Biochemist: The target is a 4-fold beta flower domain-containing protein from Chloroflexota, or possibly one domain of it.

Target sequence: MRKFVIDPEKPFFIFDTRGDAHGVKLGPYLYDMRGEYIGYVRGEEYDVYTASGEWIGNLYPDGRIVRKRNYQRRPLDVNRPAPQPRIRITARVPLPPMAADLGFDKVDVLEWDDEIFQRISDLTPDLD

Starting minibinder: GGEEEEEEREARIFELMMFMQYFQNMFAMLAEEAEDMSLEEYERRFEMLRDFFRRILAQGVPNMPEELQELIAETEELLREAEEILRRMQ

Computed backbone of the complex, before any changes:
């Protein structure tokens, strides 16, 4: 994946491959389309985490969350931020054209599991 | 009334800000990936992005903030660069 920059001072849509909007990134935080805090993004590779700190993939420039098909689950992030207050999202979102294919070794996380942000993680933190 | 109109304006500004970042990323990526795709694939992706960009902008916003005007202009520059690449491939 080529390097890209998401301006943290501007909102950024989270899409799936079909063009459905699932949420918004503001600063490091992710919100669903109702404005509820659902996760966060960290680092130069835009690692995406659920609110409980479970890594689920990397954010792509087209707004998709992408991971390797054969990824290994990670221990929960011990530095997860506190839950964030709800924000207001009132925009109507026209559907973008369908995104390009990802290739065999990658999956669109929200296309595979559109409930991934709502799941209660069964992982434990790596305290070592 | 006026309160509903201002709320609608603010929502439209928020929406446009979100889409400008998306389009800037998409046009820049398209241009960077041009060497790895056929003319037909590049043209298809460019036309889909351009048409969507025009559809998003069609609604307009009264008293558009200067920051948003600048973002739109930057996005249009990236669109023109992507279009120039298409012209050279033909």

What is the site like?

Structural biologist: The target's strands supply hydrophobic F12, F13, F15 and V24. Its loops add P11, P61, a nonpolar stretch from V93 to M98, and charges including R2, D7, K10, D62 and R88. All structures and outcomes here are computed predictions, plausible but not verified by measurement.

Biochemist: The starting binder is our baseline. What does R55D, in helix 2, do?

Structural biologist: It is computed to be neutral, so the baseline stays. With either charge there, the binder has no reliable placement on the target.

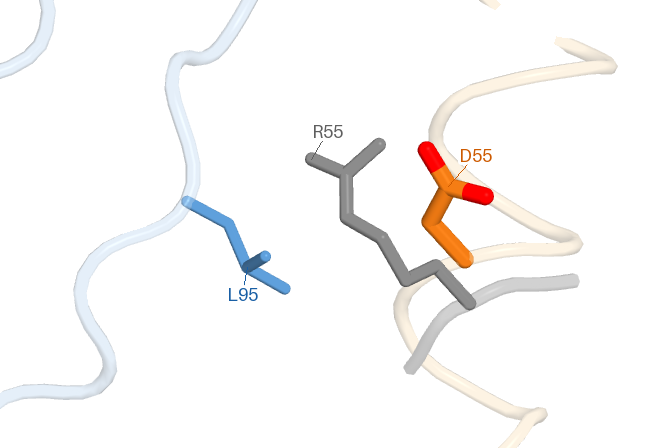
R55D and target L95, with the old side chain gray, the new one orange and the target blue. Throughout, dashed lines are the polar contacts of just the one model drawn; some don't hold up in repeat predictions, and the text doesn't count them.

Biochemist: And N25Q, in helix 1?

Structural biologist: That is predicted to be harmful. The amide reaches one carbon farther, but neither version docks convincingly, so contacts offer no explanation.

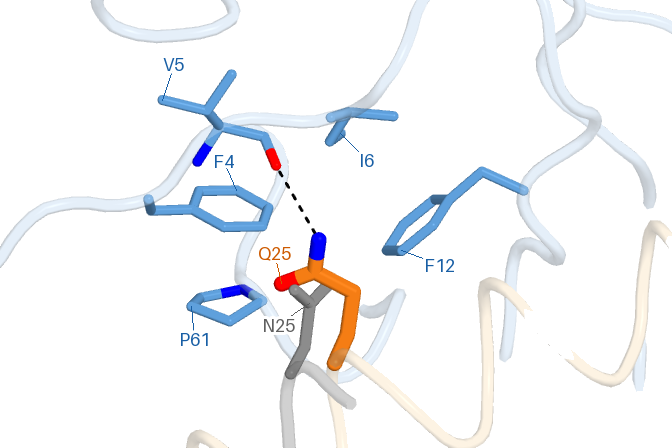
N25Q with target F4, V5, I6, F12 and P61.

Biochemist: What about F52P, in helix 2?

Structural biologist: This candidate is less likely to bind, by the model. Its placement remains uncertain, though proline lacks a backbone NH and may disrupt the helix.

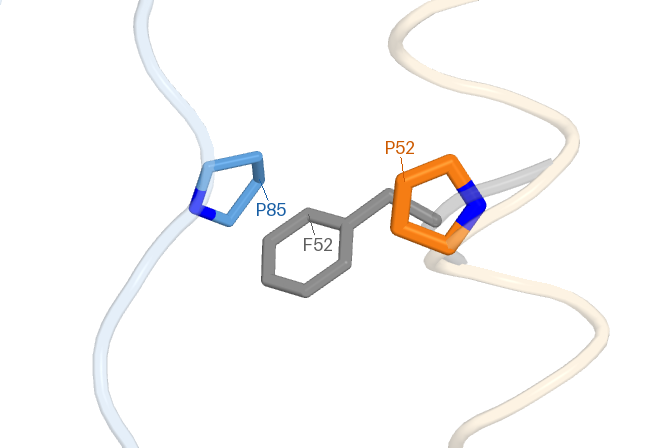
F52P with target P85, the old binder laid onto the new pose.

Biochemist: Suppose helix 1 takes E15W+M18Y+M26F.

Structural biologist: The combination is computed to be unfavorable. Three new aromatic side chains produce no defined interface, and their individual effects can't be separated.

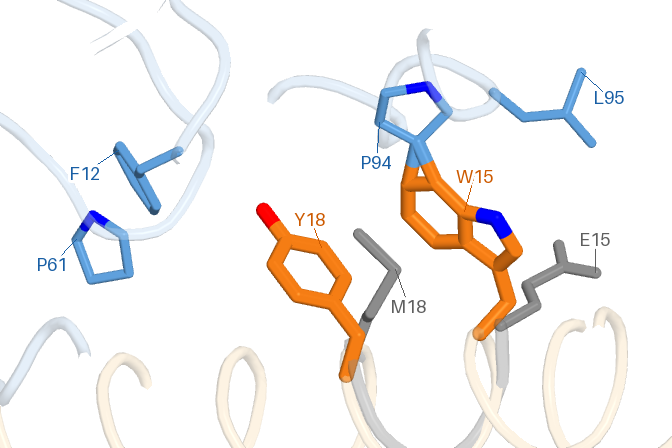
M18Y and E15W with target F12, P61, P94 and L95, the old binder laid onto the new pose.

Biochemist: How does M18S fare, in the same helix?

Structural biologist: It is predicted to strengthen binding greatly, and becomes the baseline. The binder now adopts a definite position, with its S18 against target P11 and F13. My inference is that a small side chain lets the helix approach the strand where methionine gets in the way.

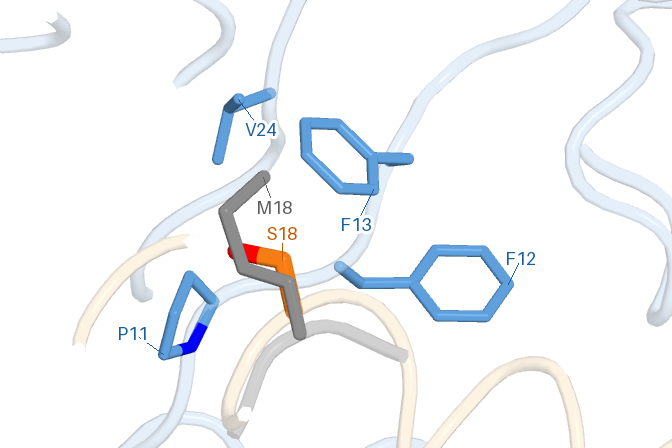
M18S with target P11, F12, F13 and V24.

Biochemist: What happens with E7R, early in helix 1?

Structural biologist: Predicted binding hardly changes, and the baseline stands. A salt bridge to target R88 gives way to two neighboring positive charges. That sounds costly, so perhaps this pairing contributes little.

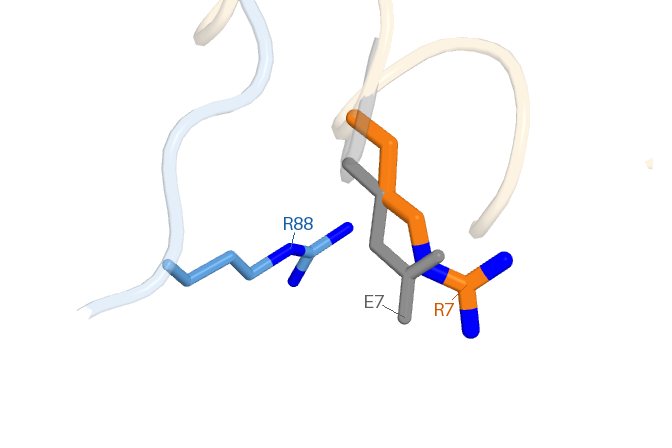
E7R with target R88.

Biochemist: And E7R+E15M+M17Y together?

Structural biologist: This candidate is far more likely to bind, by the model, and all three replacements carry forward. Binder position 15 moves from target A91 to P94, plausibly a good nonpolar partner for methionine. Y17 lies against target K10 and P11, as M17 does, while R7 has no lasting partner. Binder Y22 loses target F15 and P96, and binder L71 eases off target K10. Since E7R alone is neutral, I suspect the other two, but neither is isolated.

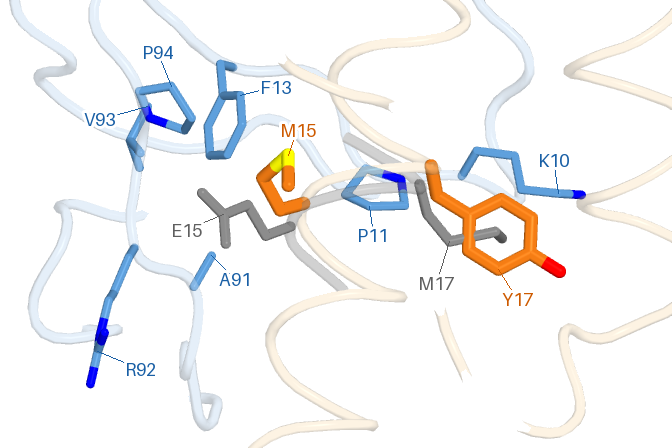
E15M and M17Y with target K10, P11, F13 and A91 through P94.

Biochemist: What does L71M do in helix 3?

Structural biologist: It is predicted to be helpful, and joins the baseline. Leucine only grazes target K10, and methionine holds no steady contact. Elsewhere, binder S18 gains a hydrogen bond to the target's F13 backbone, while binder Q21 stops packing against target D7. The benefit may therefore be indirect, through how helix 1 sits.

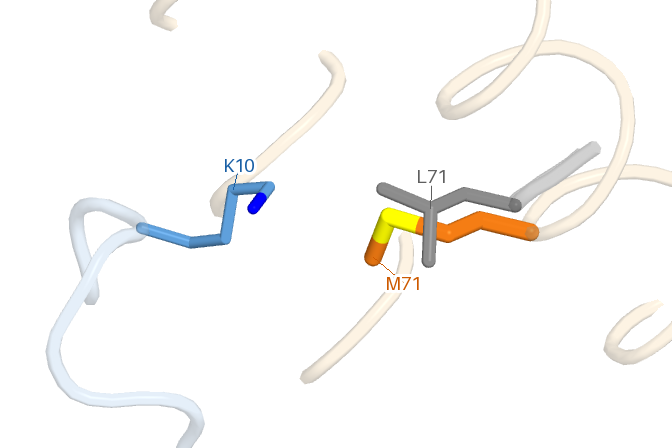
L71M with target K10.

Biochemist: How about S18Q?

Structural biologist: It is predicted to weaken binding sharply. Serine fits against target P11 and F13 and bonds to the backbone, whereas with glutamine the binder can't be reliably placed. Like methionine, glutamine is probably too long for the space.

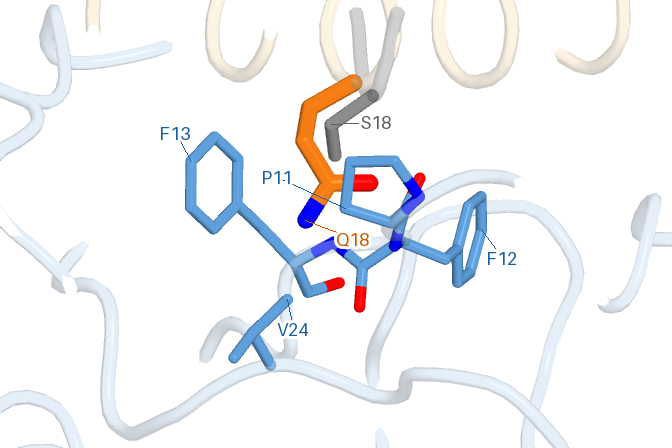
S18Q laid onto the earlier pose, with target P11, F12, F13 and V24.

Biochemist: And next door, Y17K?

Structural biologist: That is predicted to be harmless, without displacing the baseline. Lysine keeps target P11 but loses K10, which binder M71 now touches, and binder F14 picks up target L26. The ring seems dispensable.

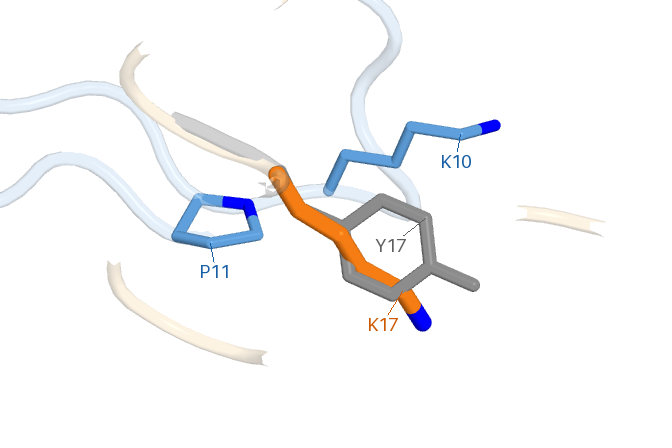
Y17K with target K10 and P11.

Biochemist: What comes of M15E+F19Y+E67D, across helices 1 and 3?

Structural biologist: The set is computed to be strongly unfavorable. Binder position 15 trades target P94 for F13, A91 and a hydrogen bond to the R92 backbone. Binder F19 nestles among target F13, F15, V93 and P94; tyrosine keeps only P94 and bonds to the L95 backbone. Binder D67 retains the salt bridge to target K10, but not the packing.

Elsewhere the binder gains contacts with target P61, P97 and M98, but its S18 leaves target P11, and its F52 and I56 leave P94. The new hydrogen bonds may not repay the disturbed hydrophobic packing, though no single replacement can be blamed.

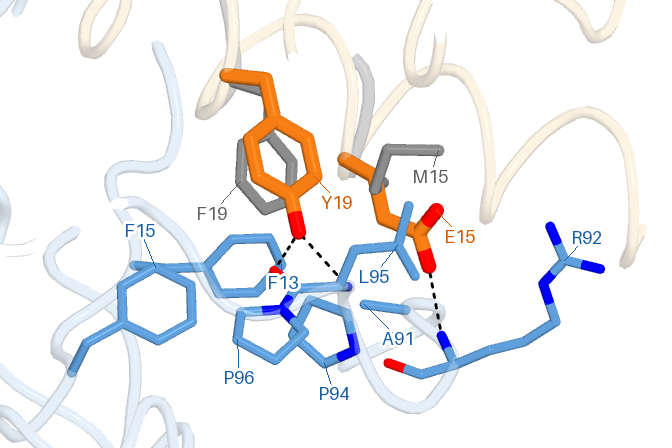
F19Y and M15E with target F13, F15, A91, R92 and P94 through P96.

Biochemist: What about F14N, in helix 1?

Structural biologist: Binding is predicted to weaken. Phenylalanine spans target P11, F13 and V24, while asparagine reaches only P11. Binder Y17, F52 and E67 also lose some packing. A small polar group probably covers this greasy patch poorly.

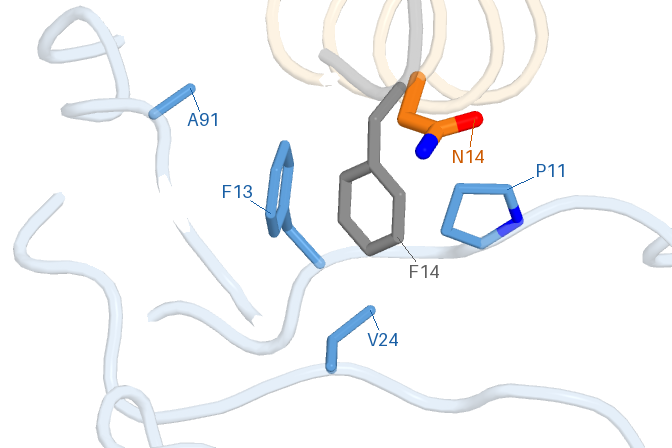
F14N with target P11, F13, V24 and A91.

Biochemist: And Y17M+S18I+M48Q, across helices 1 and 2?

Structural biologist: By the model, that candidate is much less likely to bind. In the baseline, those positions touch target K10, P11, F13 and P97; now no dependable arrangement emerges. Crowding by branched isoleucine would fit the other results at binder position 18, but it isn't tested alone.

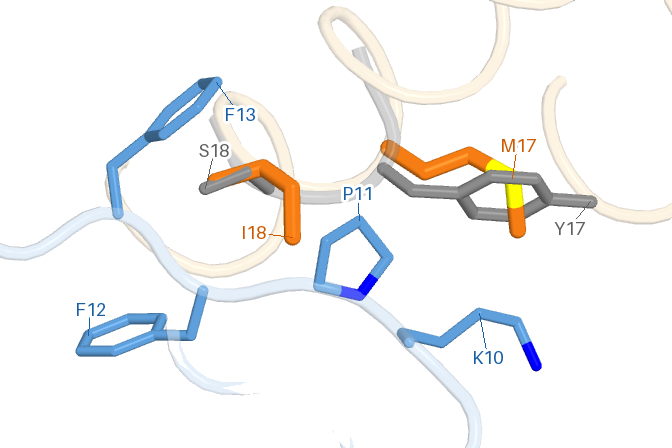
S18I and Y17M laid onto the earlier pose, with target K10 through F13.

Biochemist: How does F52W do, in helix 2?

Structural biologist: It is computed to be unfavorable. Both rings lie along target P94, L95, P96 and P97, and binder M26 even gains target P61, so the contacts don't explain it. The larger ring may simply fit less well.

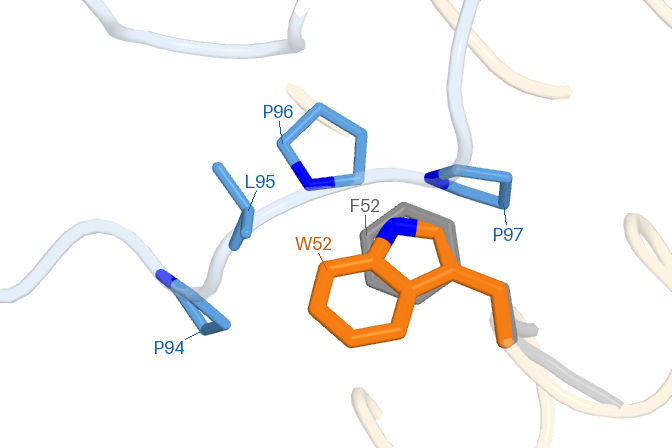
F52W with target P94 through P97.

Biochemist: What of R7K?

Structural biologist: The computed effect is neutral, so arginine stays. It sits near the positive target R88, whereas lysine just brushes R88 and T90. Again, this position seems peripheral.

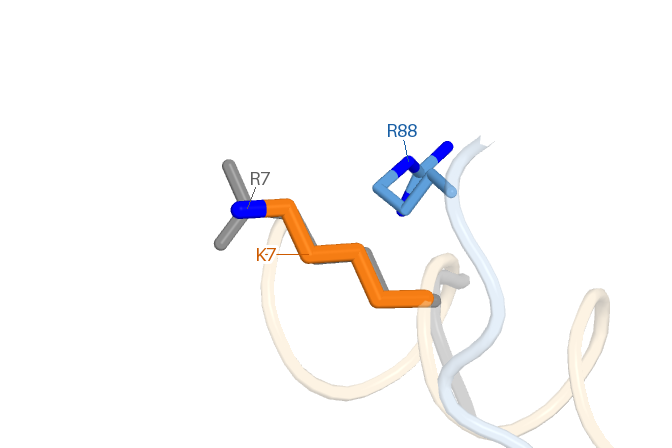
R7K with target R88.

Biochemist: And A11T, a turn along the helix?

Structural biologist: The candidate is about as likely to bind, by the model, and isn't kept. Alanine rests on target T90, while the larger threonine scarcely meets it, suggesting that little depends on this contact.

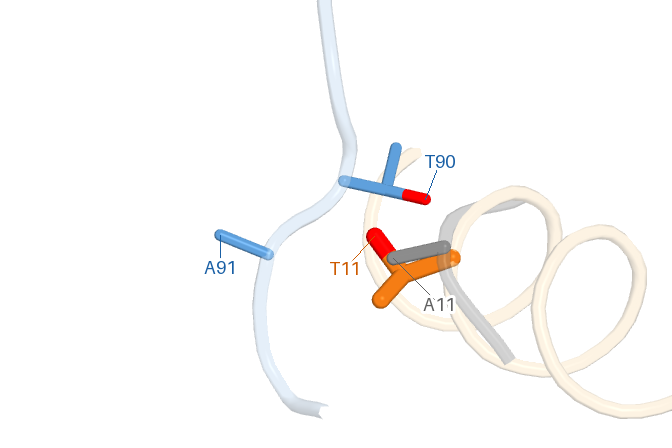
A11T with target T90 and A91.

Biochemist: What does Y22K do, farther along helix 1?

Structural biologist: It is predicted to be very harmful. Tyrosine leans on target D62; lysine bonds to that residue's backbone and touches target F15, while binder E33 gains a salt bridge to target R2. But binder F19 loses target F13, binder F52 loses target P94, and binder N25 loses its hydrogen bond to target P61. Those scattered losses plausibly outweigh the gains.

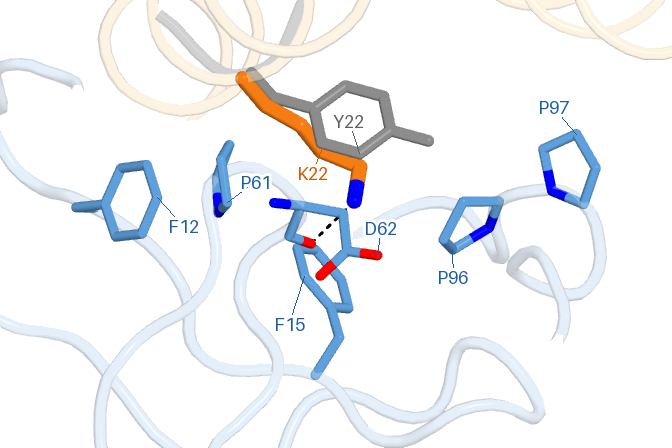
Y22K with target F12, F15, P61, D62, P96 and P97.

Biochemist: How about Y17E?

Structural biologist: Predicted binding is essentially unchanged, and tyrosine remains. Glutamate lies against the same target K10 and P11. With either charge tolerated, the side chain's tip probably matters little.

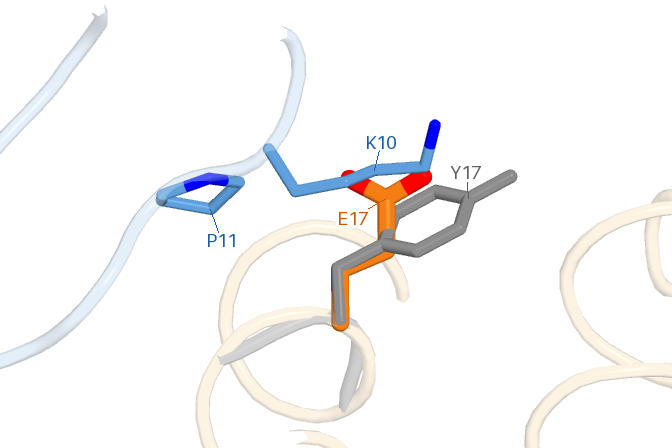
Y17E with target K10 and P11.

Biochemist: And E67K, in helix 3?

Structural biologist: It is predicted to be harmless, but isn't adopted. Glutamate forms a salt bridge with target K10 while sitting near the negative D7, and lysine only skims both. Losing an attraction and a repulsion together may cancel out.

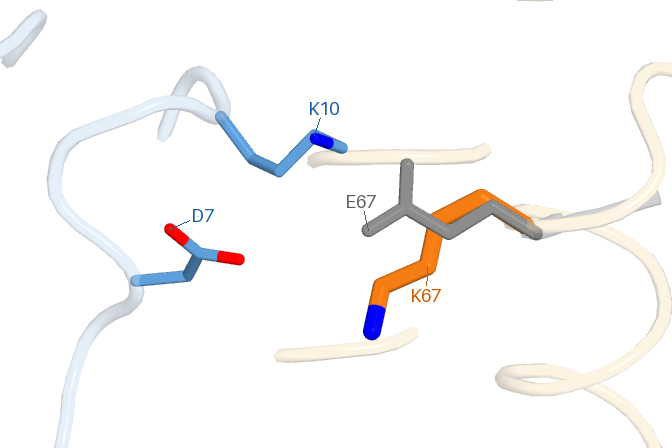
E67K with target D7 and K10.

Biochemist: Which design comes out best overall?

Structural biologist: The one carrying E7R+E15M+M17Y+M18S+L71M, which by the model is far more likely to bind than the start.

Final sequence: GGEEEEREREARIFMLYSFMQYFQNMFAMLAEEAEDMSLEEYERRFEMLRDFFRRILAQGVPNMPEELQEMIAETEELLREAEEILRRMQ

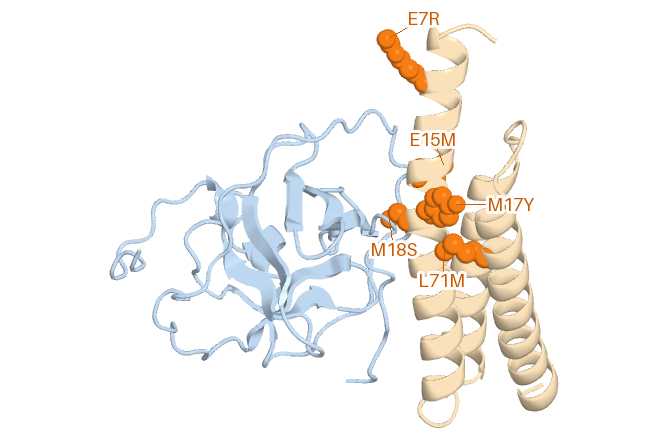
The final complex, with the target pale blue, the binder pale orange and side chains that differ from the start as orange spheres.

Biochemist: So what does this target want from a binder?

Structural biologist: The predictions favor a helix lying close to target P11 and F13, with a small serine at binder position 18 bonding to the target backbone. Around it, they favor hydrophobic binder F14 and F19 over the strands, and tyrosine at 22 beside target D62. Binder M15 and F52 cover the target's proline-rich loop, and binder M71 seems to help indirectly. The evidence for M15 and F19 comes only from combined replacements.

Binder positions 7, 17 and 67 tolerate either charge, and 11 accepts threonine. The predictions argue against bulk at 18, asparagine at 14, lysine at 22, tryptophan or proline at 52, and trading hydrophobic packing for extra polar contacts.